Scientist: The starting design is an antibody Fv against a DUF411 domain-containing protein from Hyphomicrobiales. How does it sit?
Target: MSVYKTPWCGCCEAWVEAMKDAGYAVTVQDLEDLTQIKKQAEVSPDLEGCHTAVLDGERQYVLEGHVPLDAIDKLLREEPDMRGIAAPGMPAGSLGMGDDSDAEYNVYAFTGSSADTPQLFYQAGRD
Starting Fv: VH: EVKLEESGGGLVQPGGSMKLSCVASGFDLKYAEVNWVRQSPEKGLEWVAEIAFGSKKPVTYYAESVKGRFTISSDKSKRSVYLQMNNLRAEDTGIYFCSLNKNGEDYWGQGTLVTVSS VL: QAVVTQESALTTSPGETVTLTCRSSTGAVTNLHFANWVQEKPDHLFTGLIGGTSNRTPGVPARFSGSLIGDKAALTITGAQTDDEAIYFCALRYKGSWVFGGGTKLTVL

Modelled complex:
């Protein structure tokens, strides 16, 4: 997993540590400007989080923002025909943002095309 | 309860030096961003310096107006952040606040007054 | 250097909803600007309200909310109270720096 973040983002580092604790091999690149990485990852402005990760496997997926482990597990299990998943912004209590299992927020799947509406993929804090 | 307490302000002549302290209680500095921000009647709120804590050595940033004169540092065992101010100018006069950001939460201290005057 | 612009003054009434905005001279405000909102009351009493665009600091009343609206960061007070009369500053994160707005004086009449 390659993670692109700014050098000053503490919540991004907390998310990276959670990925390592879950067993992912993580490579971090500190960049002061993430504009080009987010363009290459095809993340629309309304989906942007504070960091962008690229999960390499048989199929490459973008993980945008504070996506929870259960959403990543679902992504790898279902292998949808999508560019990736996003938790927009920095949802309170999300993974790396205090990690509250009761925090409610949505994770969206996206294609990278501006013509396609992002689809609800996972609802954190539900069941 | 998170509390930030600044200290070390006072009166100093131009060209002088001063060291400010910010003590954080009830809070772990890991993954936090601590900032010095000053307030003056002429400029309102002005960001001065930042120290960002992560899993590695802290990263520091400075406003252009203070680069080369001010140094931000920390002592993790005392949960303290410091601002060493050298070659002080009249325009450095103001109330200096420390602020702490972590998990999207934003905390401020009460401020310490710095007056740079002949 | 980037300039952060806020309304200089707004007036509202108790029970009304009011929205304060925060604009960047460099373009649209995004979540990577980590918009922060801070309340100032006399004498120089600062209280952090919102960090990271929308995260309410513990102890801050639920009537305060942060968001992105159009190209701006926004602070919304839903059901304003007379003790919400204060000066509200926003701050935006840029490459290696923070920039504060000039503050909005909110009057509640």
């Amino acid at each position: 997993m390659s993670v692109y973040k700014t050098p000053w983002c503490g919540c991004c580092e907390a998310w990276v540590e959670a990925m390592k604790d879950a067993g992912y091999a993580v490579t971090v690149q500190d960049l002061e400007d993430l504009t080009q990485i987010k363009k290459q990852a095809e993340v629309s402005p309304d989906l942007e989080g504070c960091h962008t990760a690229v999960l390499d496997g048989e199929r490459q997926y973008v993980l945008e923002g504070h996506v929870p482990l259960d959403a990543i597990d679902k992504l790898l299990r279902e292998e949808p025909d999508m560019r990736g998943i996003a938790a927009p912004g920095m949802p309170a209590g999300s993974l790396g943002m205090g990690d509250d299992s009761d925090a409610e927020y949505n994770v969206y799947a996206f294609t990278g095309s501006s013509a396609d509406t992002p689809q609800l993929f996972y609802q954190a804090g539900r069941d | 309860e998170v509390k930030l307490e600044e200290s070390g302000g006072g009166l100093v002549q131009p060209g002088g030096s001063m060291k400010l302290s910010c003590v954080a209680s009830g809070f772990d500095l890991k993954y936090a961003e601590v900032n010095w921000v000053r307030q003056s009647p002429e400029k309102g709120l002005e960001w001065v310096a930042e120290i960002a804590f992560g899993s590695k050595k802290p990263v520091t940033y400075y406003a252009e107006s203070v680069k080369g004169r001010f140094t931000i540092s920390s002592d993790k065992s005392k949960r303290s952040v410091y601002l060493q101010m050298n070659n002080l100018r009249a325009e450095d006069t103001g109330i200096y606040f420390c602020s702490l950001n972590k998990n999207g939460e934003d905390y401020w201290g009460q401020g310490t007054l710095v007056t740079v005057s002949s | 250097q980037a300039v952060v612009t806020q309304e200089s003054a707004l007036t509202t009434s108790p029970g009304e909803t009011v929205t304060l905005t925060c604009r960047s001279s460099t373009g649209a405000v995004t979540n990577l600007h980590f918009a922060n909102w801070v309340q100032e009351k006399p004498d120089h009493l600062f209280t952090g309200l919102i960090g990271g665009t929308s995260n309410r600091t513990p102890g801050v009343p639920a009537r305060f909310s942060g968001s992105l609206i159009g190209d701006k960061a926004a602070l919304t007070i839903t059901g304003a109270q007379t003790d919400d009369e204060a000066i509200y500053f926003c701050a935006l994160r840029y490459k290696g720096s923070w920039v504060f707005g000039g503050g909005t004086k909110l009057t509640v009449l």

Colleague: Every structure and outcome here is computed, not measured. Numbering is sequential along each chain, and residues without VH or VL belong to the target. VH Tyr31 lies against the Gly10–Glu17 helix, while VH Tyr61 and VL Arg93 contact Trp8. VH Asn103, VL Phe34 and VL Asn55 engage the loop spanning Met90–Gly98, and VL Lys95 pairs with Glu32.

Scientist: How does VL N31S/L32K affect this binder?

Colleague: It is predicted to fall far short of the start, with no reliable pose. VL Asn31 hydrogen-bonds to the Glu48 backbone and VL Leu32 contacts Leu34, Lys38 and Cys50. Serine may be too short, or the new lysine repelled by Lys38.

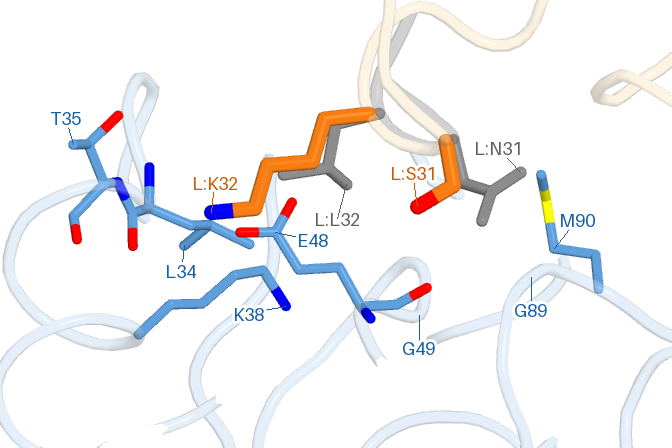
VL N31S/L32K overlaid on the starting pose near Lys38 and Glu48, with old side chains gray, new ones orange and target residues blue. Here and below, any dashes link polar atoms that lie close in one sampled model; the description keeps to bonds found in a majority of the models.

Scientist: How does VH N103F with VL N31K fare?

Colleague: Far worse, the prediction says, and its placement is uncertain. Both asparagines lie beside target glycines, VH Asn103 by Gly98 and VL Asn31 by Gly89, so a rigid ring or a long charged chain may fit poorly.

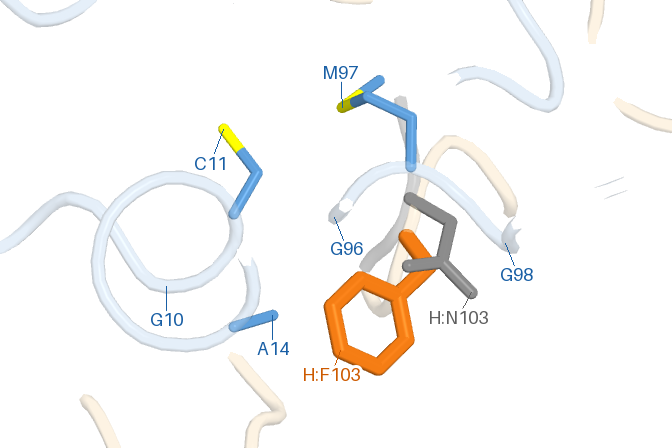
VH N103F overlaid on the starting pose near Met97 and Gly98.

Scientist: Does VH Y31H with VL G52D/G96K strengthen or weaken the complex?

Colleague: It is expected to weaken it greatly, leaving no dependable pose. Histidine offers the helix a smaller, more polar ring, and charges replace glycines that skim Met90 and Trp8. Any of these could be responsible.

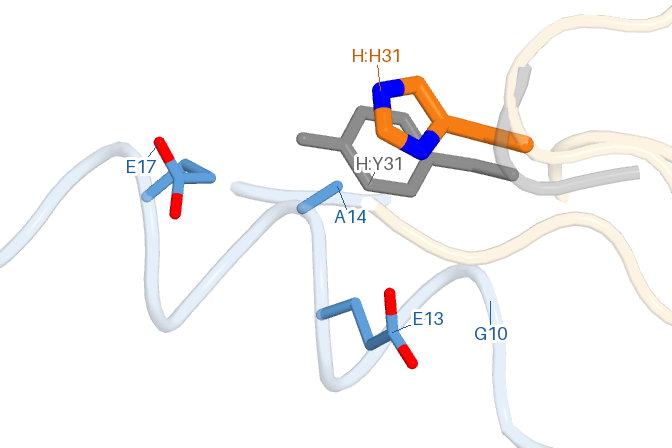
VH Y31H overlaid on the starting pose near Gly10, Glu13, Ala14 and Glu17.

Scientist: Where does VH N101D/N103D/D106E rank?

Colleague: About level with the start in predicted binding, so we leave it. VH Asp103 keeps the Met97 and Gly98 contacts and adds a hydrogen bond to the Gly98 backbone, without evident benefit. The other positions make no lasting contact before or after.

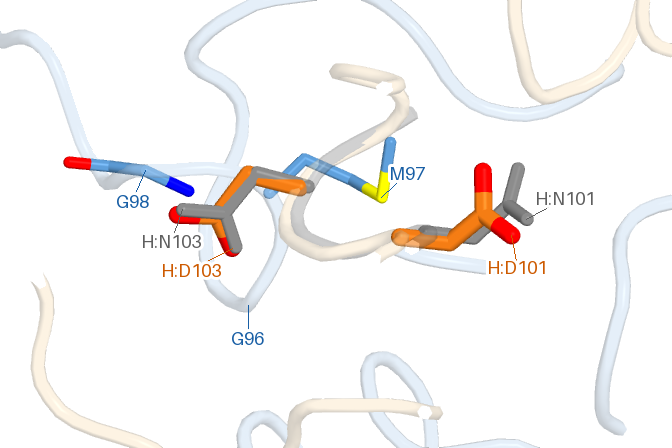
VH N101D/N103D near Gly96, Met97 and Gly98.

Scientist: Which binds more tightly, VL T30V/N55E or the start?

Colleague: The start, by a wide predicted margin, and the candidate has no trustworthy pose. VL Thr30 only brushes Glu48, but VL Asn55 hydrogen-bonds to the backbone of Met90 and Ala92. Glutamate is longer and cannot donate such bonds, which may matter.

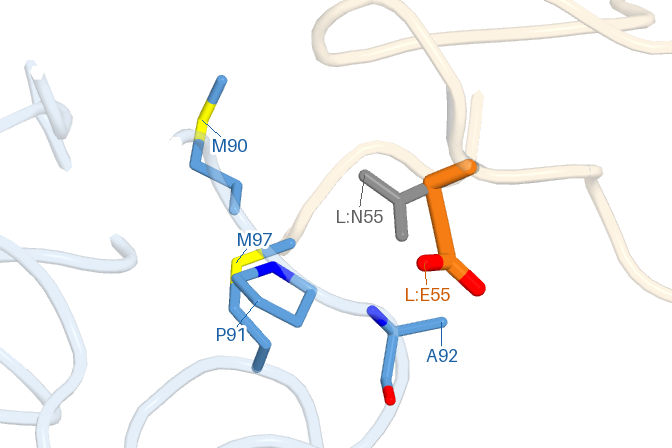
VL N55E overlaid on the starting pose near Met90 and Ala92.

Scientist: What is the effect of VH A52T/N103M?

Colleague: It probably matches the start, which stays the current lead. VH Thr52 meets Trp8 more fully than alanine does, and VH Met103 keeps Met97 while trading Gly98 for Gly96. That position seems to tolerate varied chemistry.

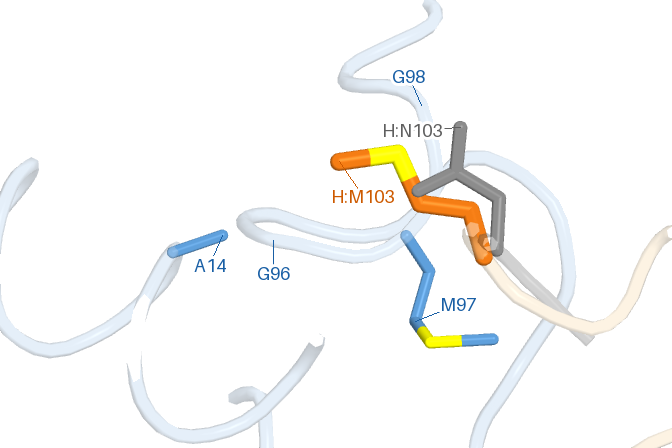
VH N103M near Gly96, Met97 and Gly98.

Scientist: How does VH A52S with VL N31H do?

Colleague: Better in the prediction, so it becomes the current lead. VL His31 stays against Gly89 but loses the Glu48 hydrogen bond, and VH Ser52 has no stable contact. VL Asn55 also loses its Ala92 bond. The contacts don't explain the gain.

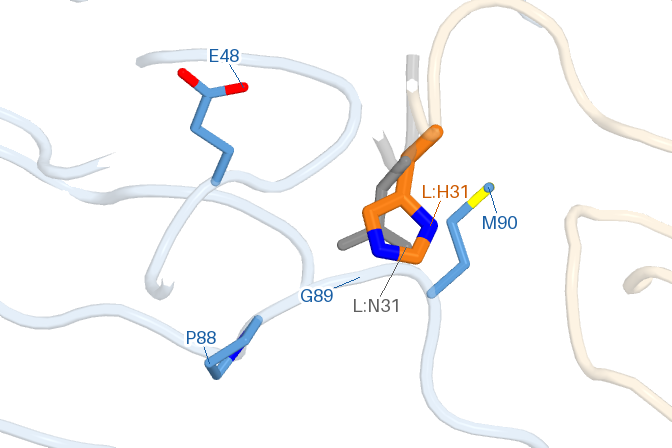
VL N31H near Glu48 and Gly89.

Scientist: Does VH F53P with VL L32G/Y94N tighten or loosen binding?

Colleague: It is predicted to loosen it. VH Pro53 reaches Gly10, but VL Gly32 gives up leucine's contacts with Leu34 and Cys50, VL Asn94 loses a faint touch on Trp8, and VL Lys95 slips from Trp8 and Glu32. Lost nonpolar contact is a plausible cost.

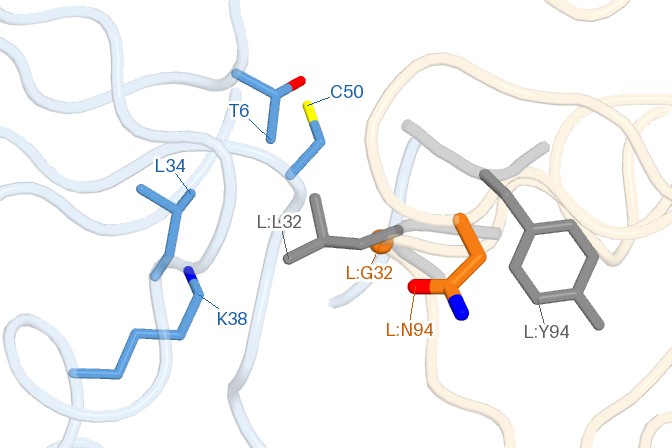
VL L32G/Y94N near Leu34, Lys38 and Cys50.

Scientist: How should VL F34Y/T53A be ranked?

Colleague: Above the current lead in modelled binding, so both mutations carry forward. VL Tyr34 keeps Cys50 and Met90 but leaves Cys9, while VL Ala53 drops a marginal Met90 contact. VH Glu33 and VH Ser52 now hydrogen-bond to the backbone of Gly10 and Trp8, respectively, so the benefit may come from better seating of VH.

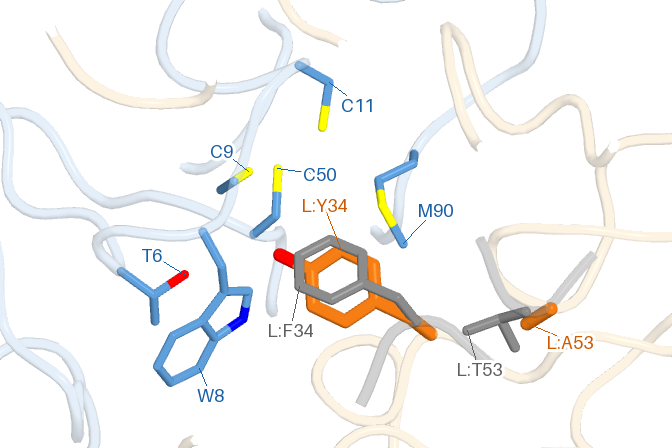
VL F34Y/T53A near Cys9, Cys50 and Met90.

Scientist: Which holds the target better, VH Y31W/S55T or the current lead?

Colleague: The current lead, as predicted. The larger VH Trp31 loses Gly10. VH Ser55 bonds to Asp30 and the Pro7 backbone, whereas VH Thr55 sits by Glu13 and Glu17. The bonds from VH Glu33 and VH Ser52 also vanish, suggesting that added bulk unseats these loops.

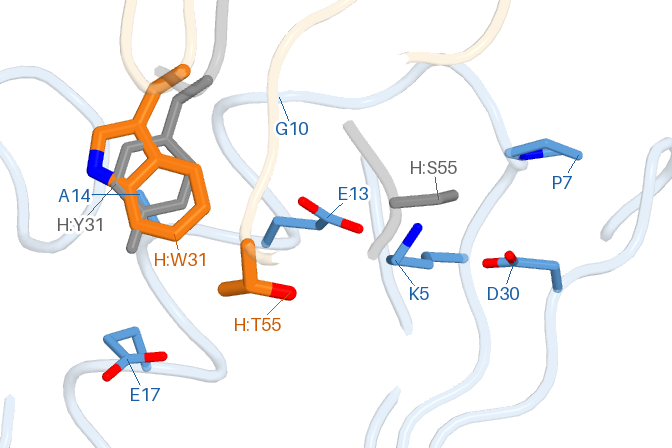
VH Y31W/S55T near Pro7, Gly10, Glu13, Glu17 and Asp30.

Scientist: How does VL G52A/N55D affect things?

Colleague: It probably underperforms the current lead. VL Ala52 gains contact with Met90, but VL Asp55, though still against Ala92, loses asparagine's hydrogen bonds to the target backbone. Like glutamate earlier, it lacks a side-chain donor. The VH bonds to Gly10 and Trp8 go too.

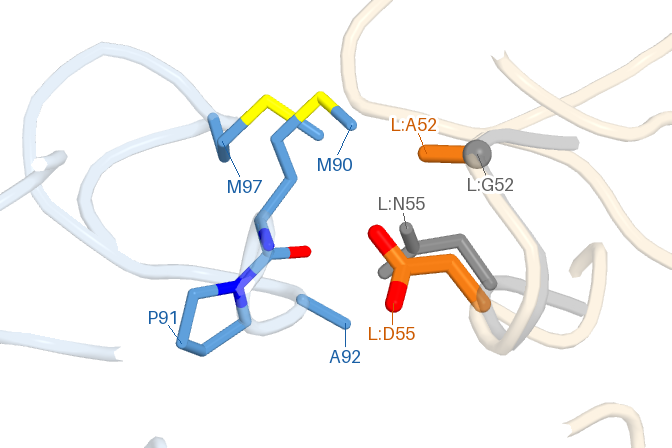
VL G52A/N55D near Met90 and Ala92.

Scientist: How does VL G52D/R93L/Y94F fare?

Colleague: Far worse, by prediction. VL Asp52 presses a charge against nonpolar Met90, which may be costly. VL Leu93 still meets Trp8, though without arginine's possible cation–π attraction, and VL Phe94 loses its light touch there. VH Ser52 and VH Gly54 lose their bonds to Trp8 and Lys5.

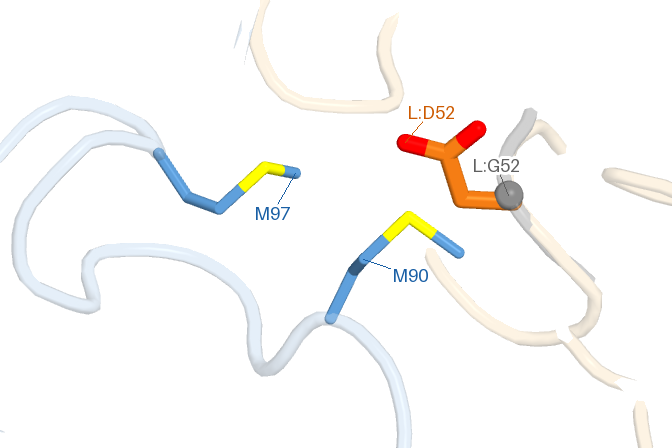
VL G52D near Met90 and Met97.

Scientist: Does VH G54S/V59Q with VL Y34K strengthen or weaken the complex?

Colleague: It is expected to weaken it sharply, and no convincing pose emerges. Lysine puts a charge where an aromatic ring covers Cys50 and Met90, a likely penalty. Changing VH Gly54, whose backbone bonds to Lys5, or VH Val59, beside Pro7, could also contribute.

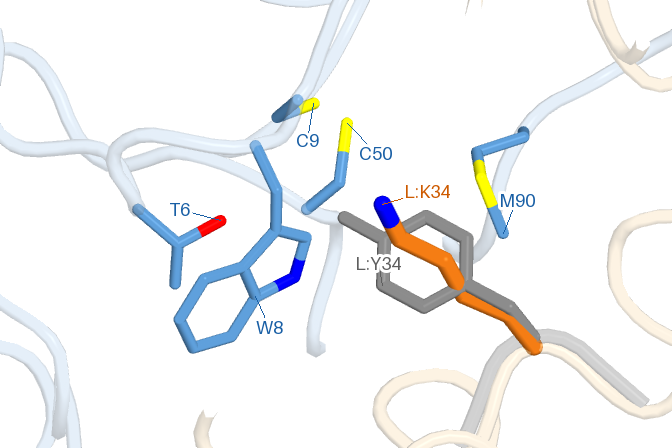
VL Y34K overlaid on the current lead's pose near Cys50 and Met90.

Scientist: Where does VH Y31F/G104S with VL Y94F rank?

Colleague: Higher in predicted binding, making it the current lead. VH Phe31 keeps tyrosine's helix contacts, so the hydroxyl looks dispensable. VH Ser104 grazes Met90 and Met97, and VL Phe94 makes no lasting contact. VH Lys30 gains a salt bridge to Glu17, perhaps outweighing VL Tyr34 losing Cys50 and VL Asn55 losing its Ala92 bond. No single mutation can take the credit.

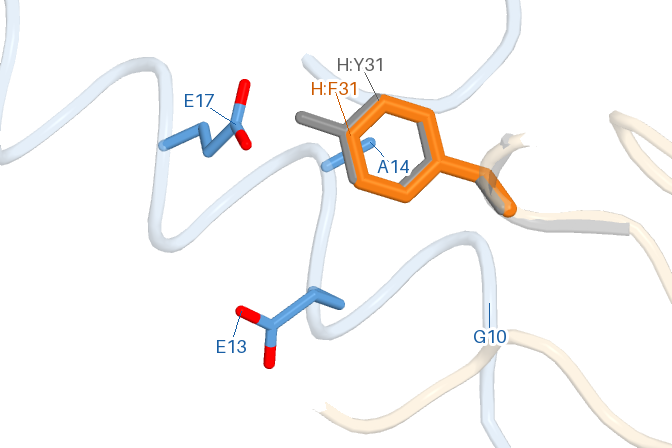
VH Y31F near Gly10, Glu13, Ala14 and Glu17.

Scientist: Which binds more tightly, VH F31Y/E33D or the current lead?

Colleague: The current lead, by a large computed margin. VH Tyr31 keeps only Glu13 and Ala14, and the shorter VH Asp33 loses the Gly10 backbone bond. The VH Lys30 salt bridge and the VH Ser52 bond disappear too. Since tyrosine serves in earlier leads, I suspect E33D more.

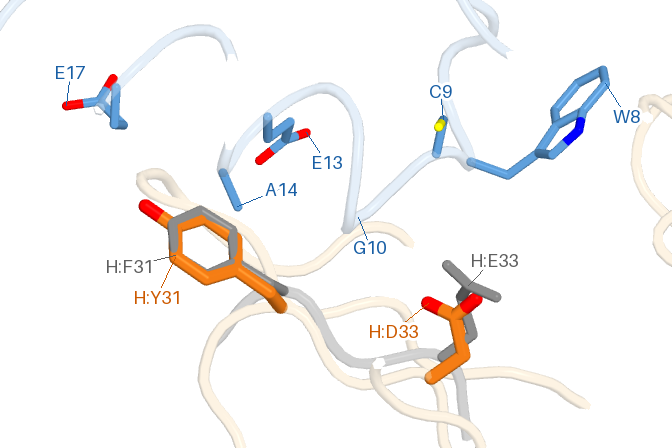
VH F31Y/E33D near Trp8, Gly10, Glu13, Ala14 and Glu17.

Scientist: Which design is best overall?

Colleague: The one carrying VH Y31F/A52S/G104S and VL N31H/F34Y/T53A/Y94F. It is predicted to bind far better than the start, with a confidently modelled interface.
Final Fv: VH: EVKLEESGGGLVQPGGSMKLSCVASGFDLKFAEVNWVRQSPEKGLEWVAEISFGSKKPVTYYAESVKGRFTISSDKSKRSVYLQMNNLRAEDTGIYFCSLNKNSEDYWGQGTLVTVSS VL: QAVVTQESALTTSPGETVTLTCRSSTGAVTHLHYANWVQEKPDHLFTGLIGGASNRTPGVPARFSGSLIGDKAALTITGAQTDDEAIYFCALRFKGSWVFGGGTKLTVL

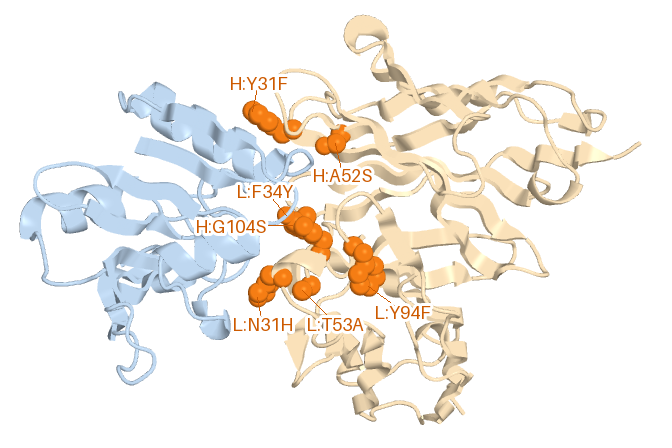
The final complex, with the target pale blue, the binder pale orange and side chains that differ from the start as orange spheres.

Scientist: What does this target want from a binder?

Colleague: Along the helix, the predictions favor phenylalanine or tyrosine at VH 31, VH Lys30 opposite Glu17, and VH Glu33 reaching the Gly10 backbone. They favor small hydrogen-bonding residues, VH Ser52, Gly54 and Ser55, along the target's Lys5–Trp8 stretch, with VH Tyr61, VL Arg93 and VL Lys95 around Trp8, that lysine also pairing with Asp33. Cys50 suits nonpolar VL Leu32, and the Met90 loop suits VL His31, an aromatic at VL 34 and the neutral donor VL Asn55. VH 103 is more forgiving.

They disfavor lysine at VL 31, 32 or 34, acids at VL 52 or 55, extra bulk at VH 31 or 55, and shortening VH Glu33. All those mutations come in combinations, so each warning is an inference.